# Nanobody variants against a Clostridium BlaI/MecI/CopY family regulator

A leucine on a target helix lay at the heart of this site, contacted by both the framework and CDR3 of the starting nanobody. The target was a BlaI/MecI/CopY family transcriptional regulator from Clostridium. Nothing was measured: every complex was a predicted structure, and each effect on binding was read from its computed interface score.

Target sequence: MMDLKKLPQTELEVMNLIWSNEETLSTNQVAEIITLQKGWKAGTTATLLKRLIKKDFLSAEKRGKQFYYFPKVEEKEYKSLETKEFLKNIHGNSLTSLVSMLHDTKDILSDEDLEKLDRMIKNR

Starting nanobody: QLQLVESGGGLVQAGGSMRLSCAASGSSSNYATGWHRQAPGKQRELVAAITDYNTFYDDSVKGRFTISRDNTKNTVYLQMNSLKVEDTAVYYCARVEKLRDGEAYWGQGTQVTVSS

Numbering runs sequentially along each chain and follows no antibody scheme. The leucine, target L36, met binder H36, L46 and V96. In the binder's CDR2, F56 lay against target L17 and I33, while T51, N54 and T55 made hydrogen bonds to a polar patch formed by target N21, E23 and Q29. All mutations below were in the binder, and each mutant was built on, and compared with, the best design so far.

## 1. F56Q/V96K

F56Q/V96K had far lower predicted affinity than the start. Binder F56 had covered target L17 and I33, and V96 had rested on target T35 and L36; the mutant could not be placed reliably. Polar side chains probably suited these largely nonpolar patches poorly, though either mutation could have been responsible.

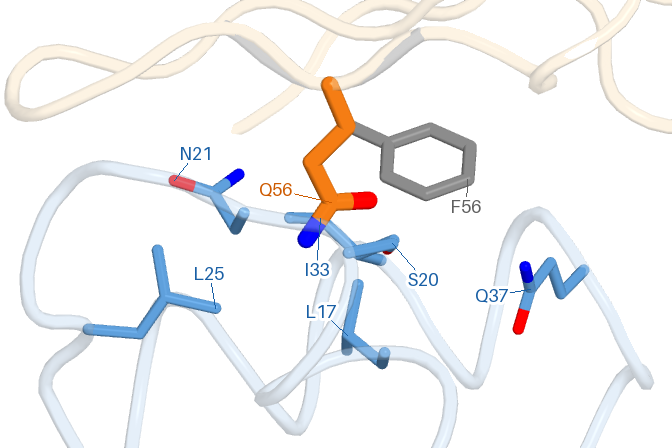
F56Q laid onto the earlier pose near target L17 and I33, with the old side chain gray, the new one orange and target residues blue. These views use one predicted model apiece and draw its polar contacts as dashes; the text goes by what most predictions agree on, which may be fewer bonds.

## 2. Y53F/N54S

Y53F/N54S was predicted to strengthen binding and became the best design so far. In CDR2, residue 53 only grazed target E23 and Q29, with or without its hydroxyl. S54 kept the asparagine's hydrogen bonds to both but shed its packing against target E23, L25 and Q29. A smaller polar residue may have fitted more easily, but the two mutations were not tested separately.

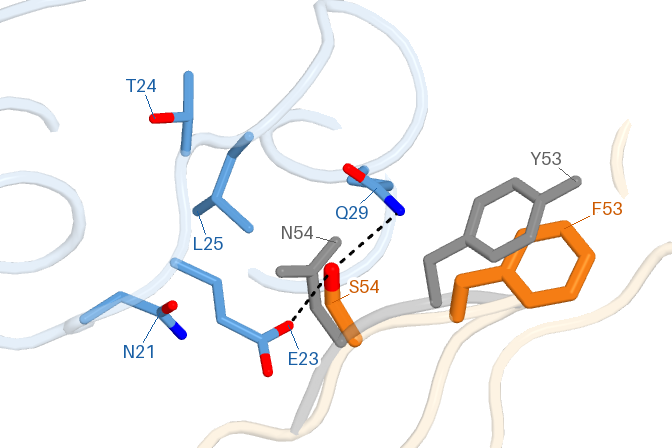
Y53F/N54S beside target E23, L25 and Q29.

## 3. A49F

A49F was far inferior by the score and was dropped. The CDR2 alanine had made only glancing contact with target L36, and phenylalanine left the complex without a dependable pose. There was probably no room for a ring so near the helix.

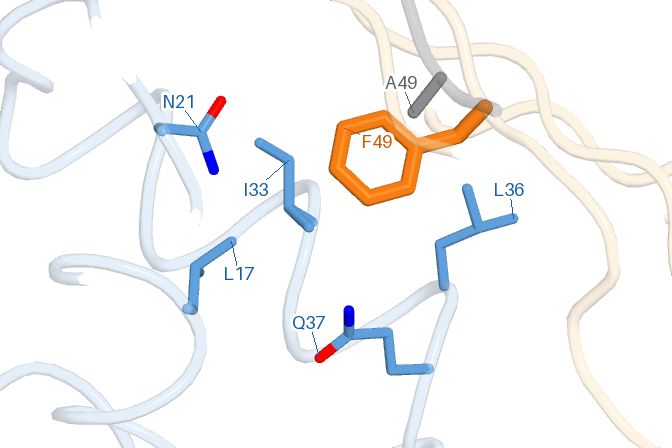
A49F with target L17, I33, L36 and Q37.

## 4. T55S

T55S left predicted affinity about the same, so threonine stayed. Both residues hydrogen-bonded to target N21 through the CDR2 backbone, which probably explains why losing a side-chain methyl mattered little.

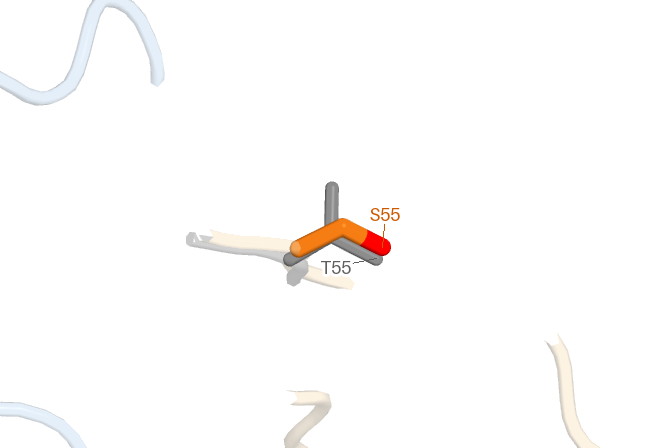
T55S, with no target residue close enough to be drawn.

## 5. T55Y

T55Y was roughly level by the score and was not kept. The backbone bond to target N21 survived even with a large aromatic residue here, suggesting that the side chain pointed away from the interface.

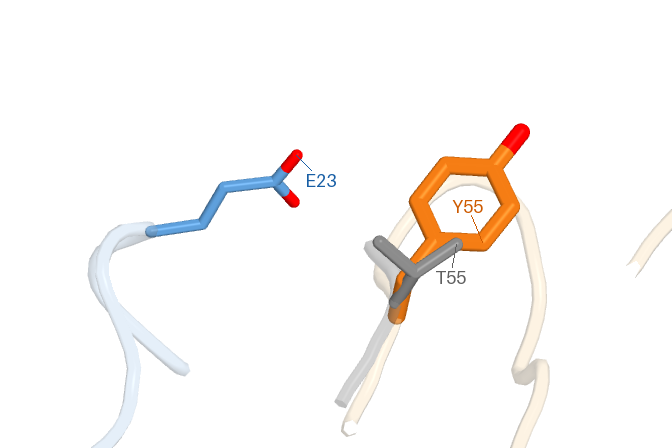
T55Y near target E23.

## 6. V96L

Predicted affinity was higher with V96L, which was carried forward. This CDR3 residue still lay against target T35 and L36 and now reached E32 as well. The longer side chain seemed to cover more of the helix face, enough to outweigh the loss of a hydrogen bond between binder T51 and target Q29.

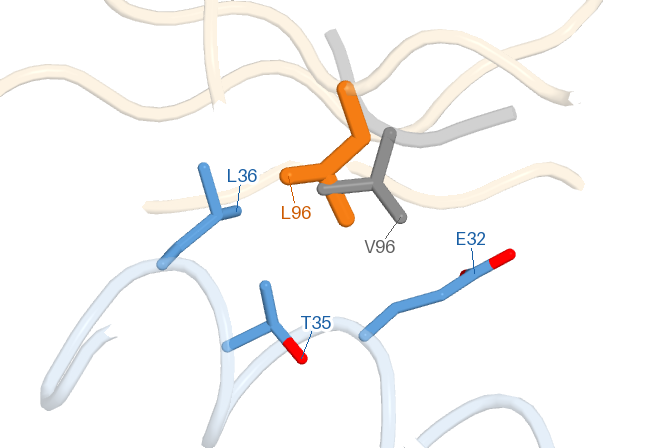
V96L against target E32, T35 and L36.

## 7. T33V

T33V was superior by the score and joined the best design so far. This CDR1 residue just brushed target L36 before and after, so the contacts did not explain the gain. Exchanging a hydroxyl for a methyl may have suited the nanobody's own packing.

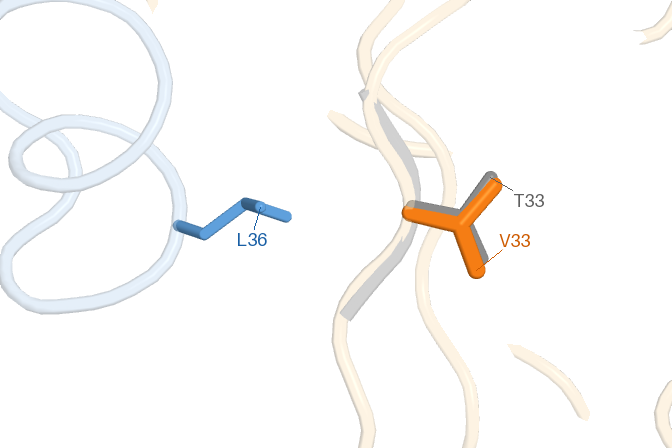
T33V near target L36.

## 8. S54E/L96V

S54E/L96V was predicted to weaken binding greatly, and neither mutation was kept. No credible pose emerged. Binder S54 had hydrogen-bonded to target E23 and Q29, so glutamate probably brought like charges together. Valine also undid the leucine's longer reach toward target E32. Earlier designs had been modelled in place with valine, which cast more suspicion on the glutamate without isolating it.

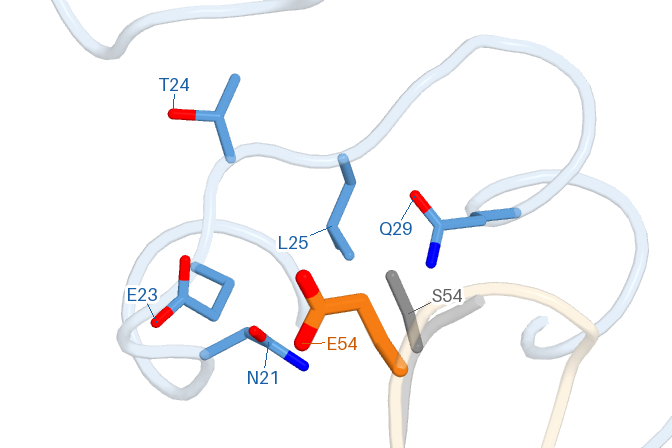
S54E beside target N21, E23 and Q29.

## 9. G102Y

G102Y lowered predicted affinity, and glycine was retained. The CDR3 glycine had skimmed target T35, G39, W40 and K41, whereas tyrosine pressed against target A31, E32, T35 and A42. The added packing brought no net benefit, perhaps because the loop needed glycine's flexibility or small size to sit comfortably.

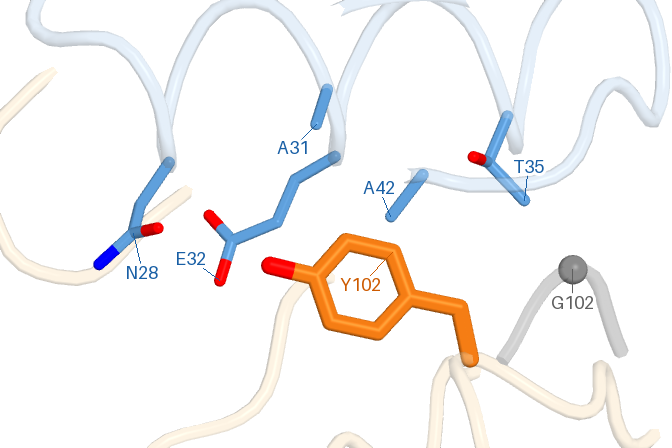
G102Y with target A31, E32, T35 and A42, the old binder laid onto the new pose.

## 10. T51H

By the score, T51H was inferior, and it was set aside. The CDR2 threonine had leaned on target I33. Histidine lay against target Q29 and E32 instead and hydrogen-bonded to E32, as did the backbone of binder A32. These bonds apparently failed to repay the extra bulk or the lost nonpolar contact; surface polar groups already have good partners in water.

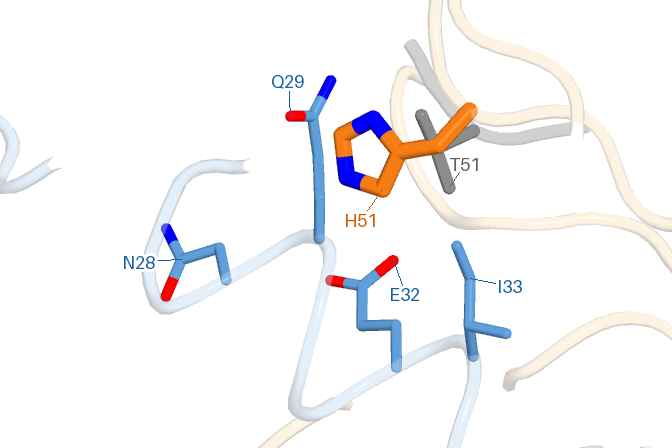
T51H among target Q29, E32 and I33.

## 11. L96I

L96I gave much lower predicted affinity, so leucine remained. Both isomers touched target E32, T35 and L36, leaving the large drop unexplained by contacts. Isoleucine, like valine, branches next to the backbone, and leucine's more distant branch may have fitted the helix better than either.

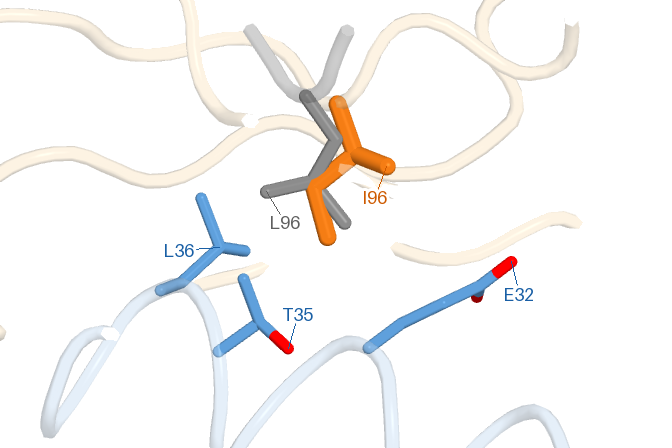
L96I against target E32, T35 and L36.

## 12. S54Y

S54Y was predicted to weaken binding and was not adopted. Tyrosine gave up the serine's hydrogen bonds to target E23 and Q29, formed one to N21, and spread across target N21, L25, Q29 and I33. This polar patch seemed to favor a short hydroxyl-bearing residue within reach of E23 over broad aromatic coverage.

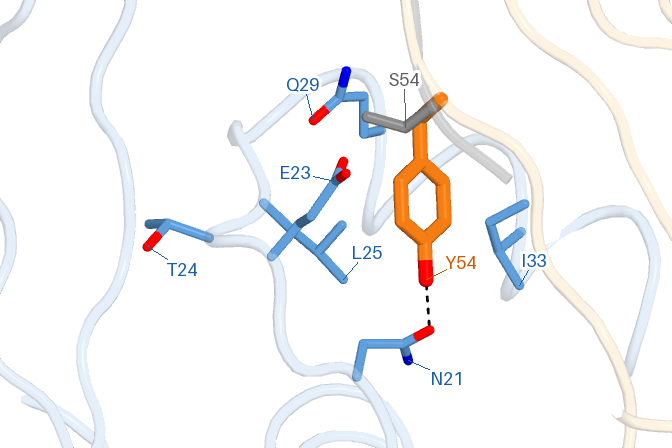
S54Y with target N21, E23, L25, Q29 and I33.

## 13. G34L

G34L was far inferior by the score and was discarded. The CDR1 glycine had scarcely met target L36, and the leucine mutant had no trustworthy pose. The absence of a side chain here may have been what let the helix approach.

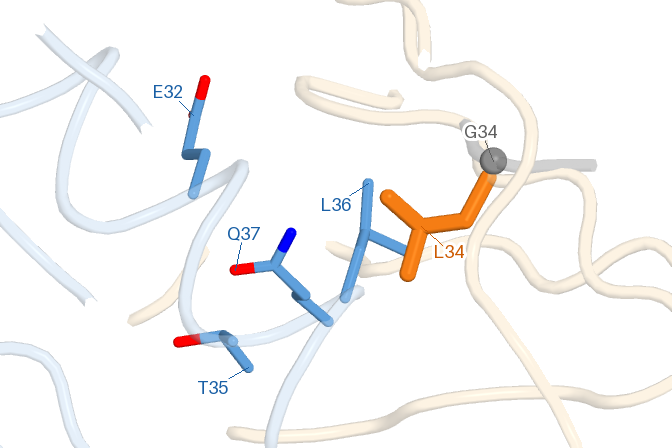
G34L laid onto the earlier pose, near target E32, T35 and L36.

## 14. A32F/T55R

Predicted affinity was far lower for A32F/T55R, and the pair was dropped. Binder A32 in CDR1 had sat against target E32, and the T55 backbone was by then bonded to target E23. The mutant could not be positioned with confidence. Since position 55 had tolerated serine and tyrosine, crowding by phenylalanine seemed the likelier cause, although arginine could not be cleared.

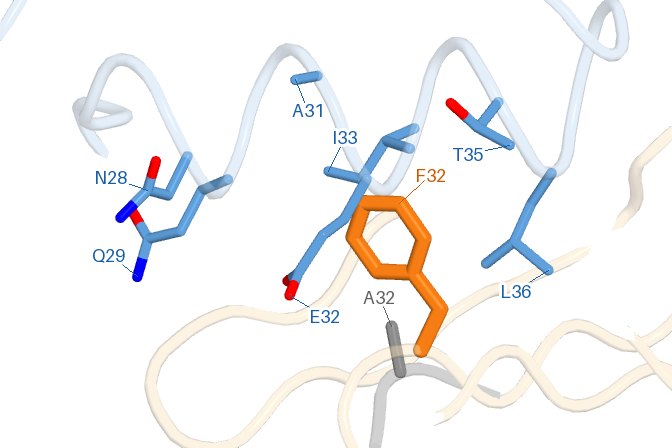
A32F laid onto the earlier pose, near target Q29, E32 and L36.

## 15. F53G

F53G was predicted to strengthen binding and became the best design so far. Residue 53 stayed at the fringe of target E23 and Q29, but its neighbor, binder D52, gained a backbone hydrogen bond to Q29. The ring had offered little contact, and glycine may have let CDR2 turn more favorably toward the target.

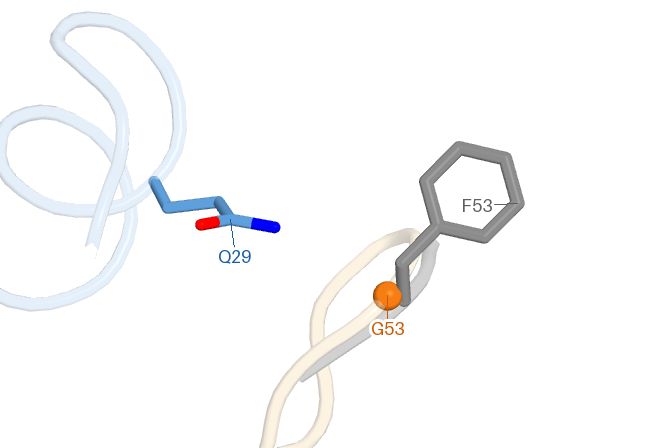
F53G near target Q29.

## 16. S54K/A94P

S54K/A94P was predicted to weaken binding sharply and was not kept. Lysine replaced the serine's hydrogen bond to target E23 with a salt bridge and lay along target L25 and Q29. At the base of CDR3, proline lost the alanine's faint contact with target L36, and binder D101 lost its hold on target K41 and A42. Proline may have distorted that loop, but the lysine's own effect remained unknown.

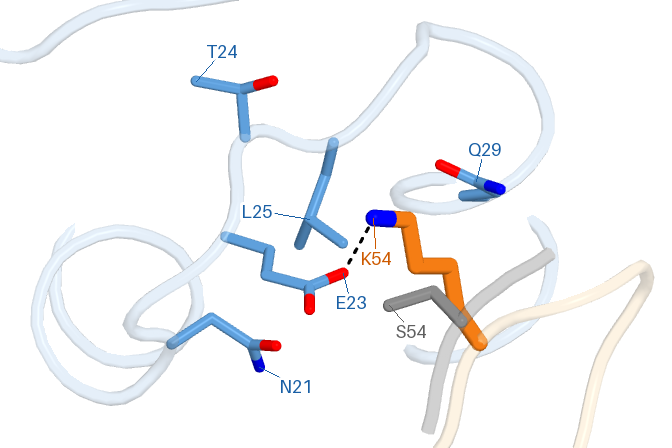
S54K beside target E23, L25 and Q29.

## 17. G34R

With G34R, predicted affinity was much lower, and glycine stayed. Its light touch on target L36 gave way to a complex with no reliable arrangement. A charged and a nonpolar replacement had now fared alike, pointing to size as the likely problem.

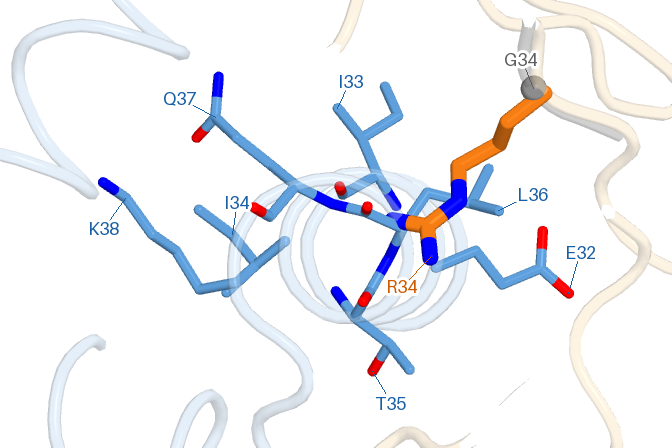
G34R laid onto the earlier pose, near target I33, L36 and Q37.

## 18. D52S

D52S was about equal by the score, so aspartate remained. Serine lost the backbone bond to target Q29 and only skirted target E32, while the backbone of binder T55 gained a bond to target E23. One CDR2 contact may simply have offset the other.

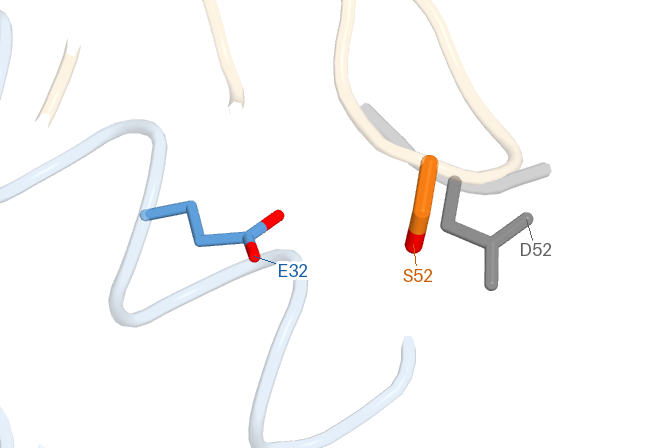
D52S near target E32.

## 19. T51S/K98R

T51S/K98R made little difference to predicted affinity and was not carried forward. S51 traded the threonine's contact with target I33 for packing and a backbone bond at target Q29, plus a hydrogen bond to target E32. Binder S54 also regained its bond to Q29. In CDR3, R98 brushed target N28 and E32, where lysine had made no lasting contact. The extra polar contacts yielded no net gain, though opposing effects of the two mutations could not be excluded.

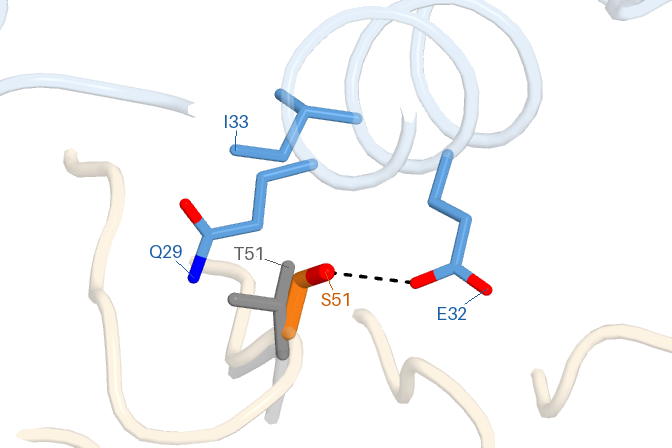
T51S among target Q29, E32 and I33.

## The best design and what the target wants

The best design overall was mutant 15, carrying T33V/Y53G/N54S/V96L relative to the start. Its predicted affinity was far higher than the starting nanobody's, and its interface was modelled with moderate confidence.

Final nanobody: QLQLVESGGGLVQAGGSMRLSCAASGSSSNYAVGWHRQAPGKQRELVAAITDGSTFYDDSVKGRFTISRDNTKNTVYLQMNSLKVEDTAVYYCARLEKLRDGEAYWGQGTQVTVSS

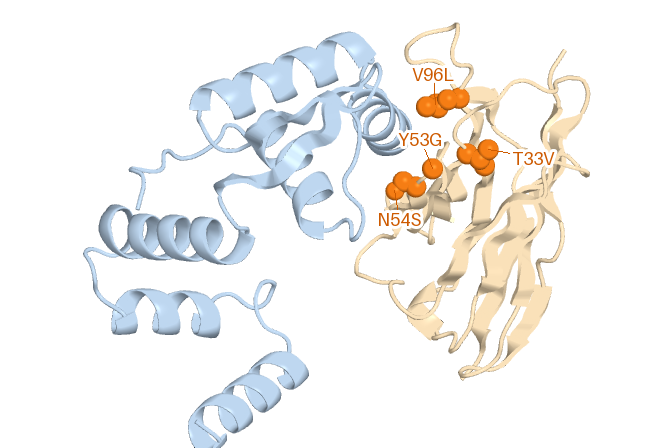
The whole final complex, with the target pale blue, the binder pale orange and side chains that differ from the start as orange spheres.

The predictions favored closely fitted, largely nonpolar coverage of the helix around target L36. Binder position 96 did best as leucine, spanning target E32, T35 and L36. Binder F56 covered target L17 and I33, T51 also met I33, and framework L46 lay against target L36 and Q37. Binder H36, K62 and D101 hydrogen-bonded to the target backbone at L36, S20 and A42, respectively; like L46, they were never varied.

At the polar patch, the favored CDR2 combined glycine at 53 with a serine at 54 bonded to target E23. Binder positions 52 and 55 bonded through their backbones and tolerated the single mutations tried. In CDR1, valine was preferred to threonine at 33.

The predictions disfavored bulk at binder G34, A49, T51, S54 and G102, and branching next to the backbone at 96. Glutamine at 56, lysine at 96, charge at 54, phenylalanine at 32, arginine at 55 and proline at 94 appeared only in much poorer double mutants, so the case against each was less certain. Overall, the models favored keeping small residues small near this target, even where a larger one added contacts.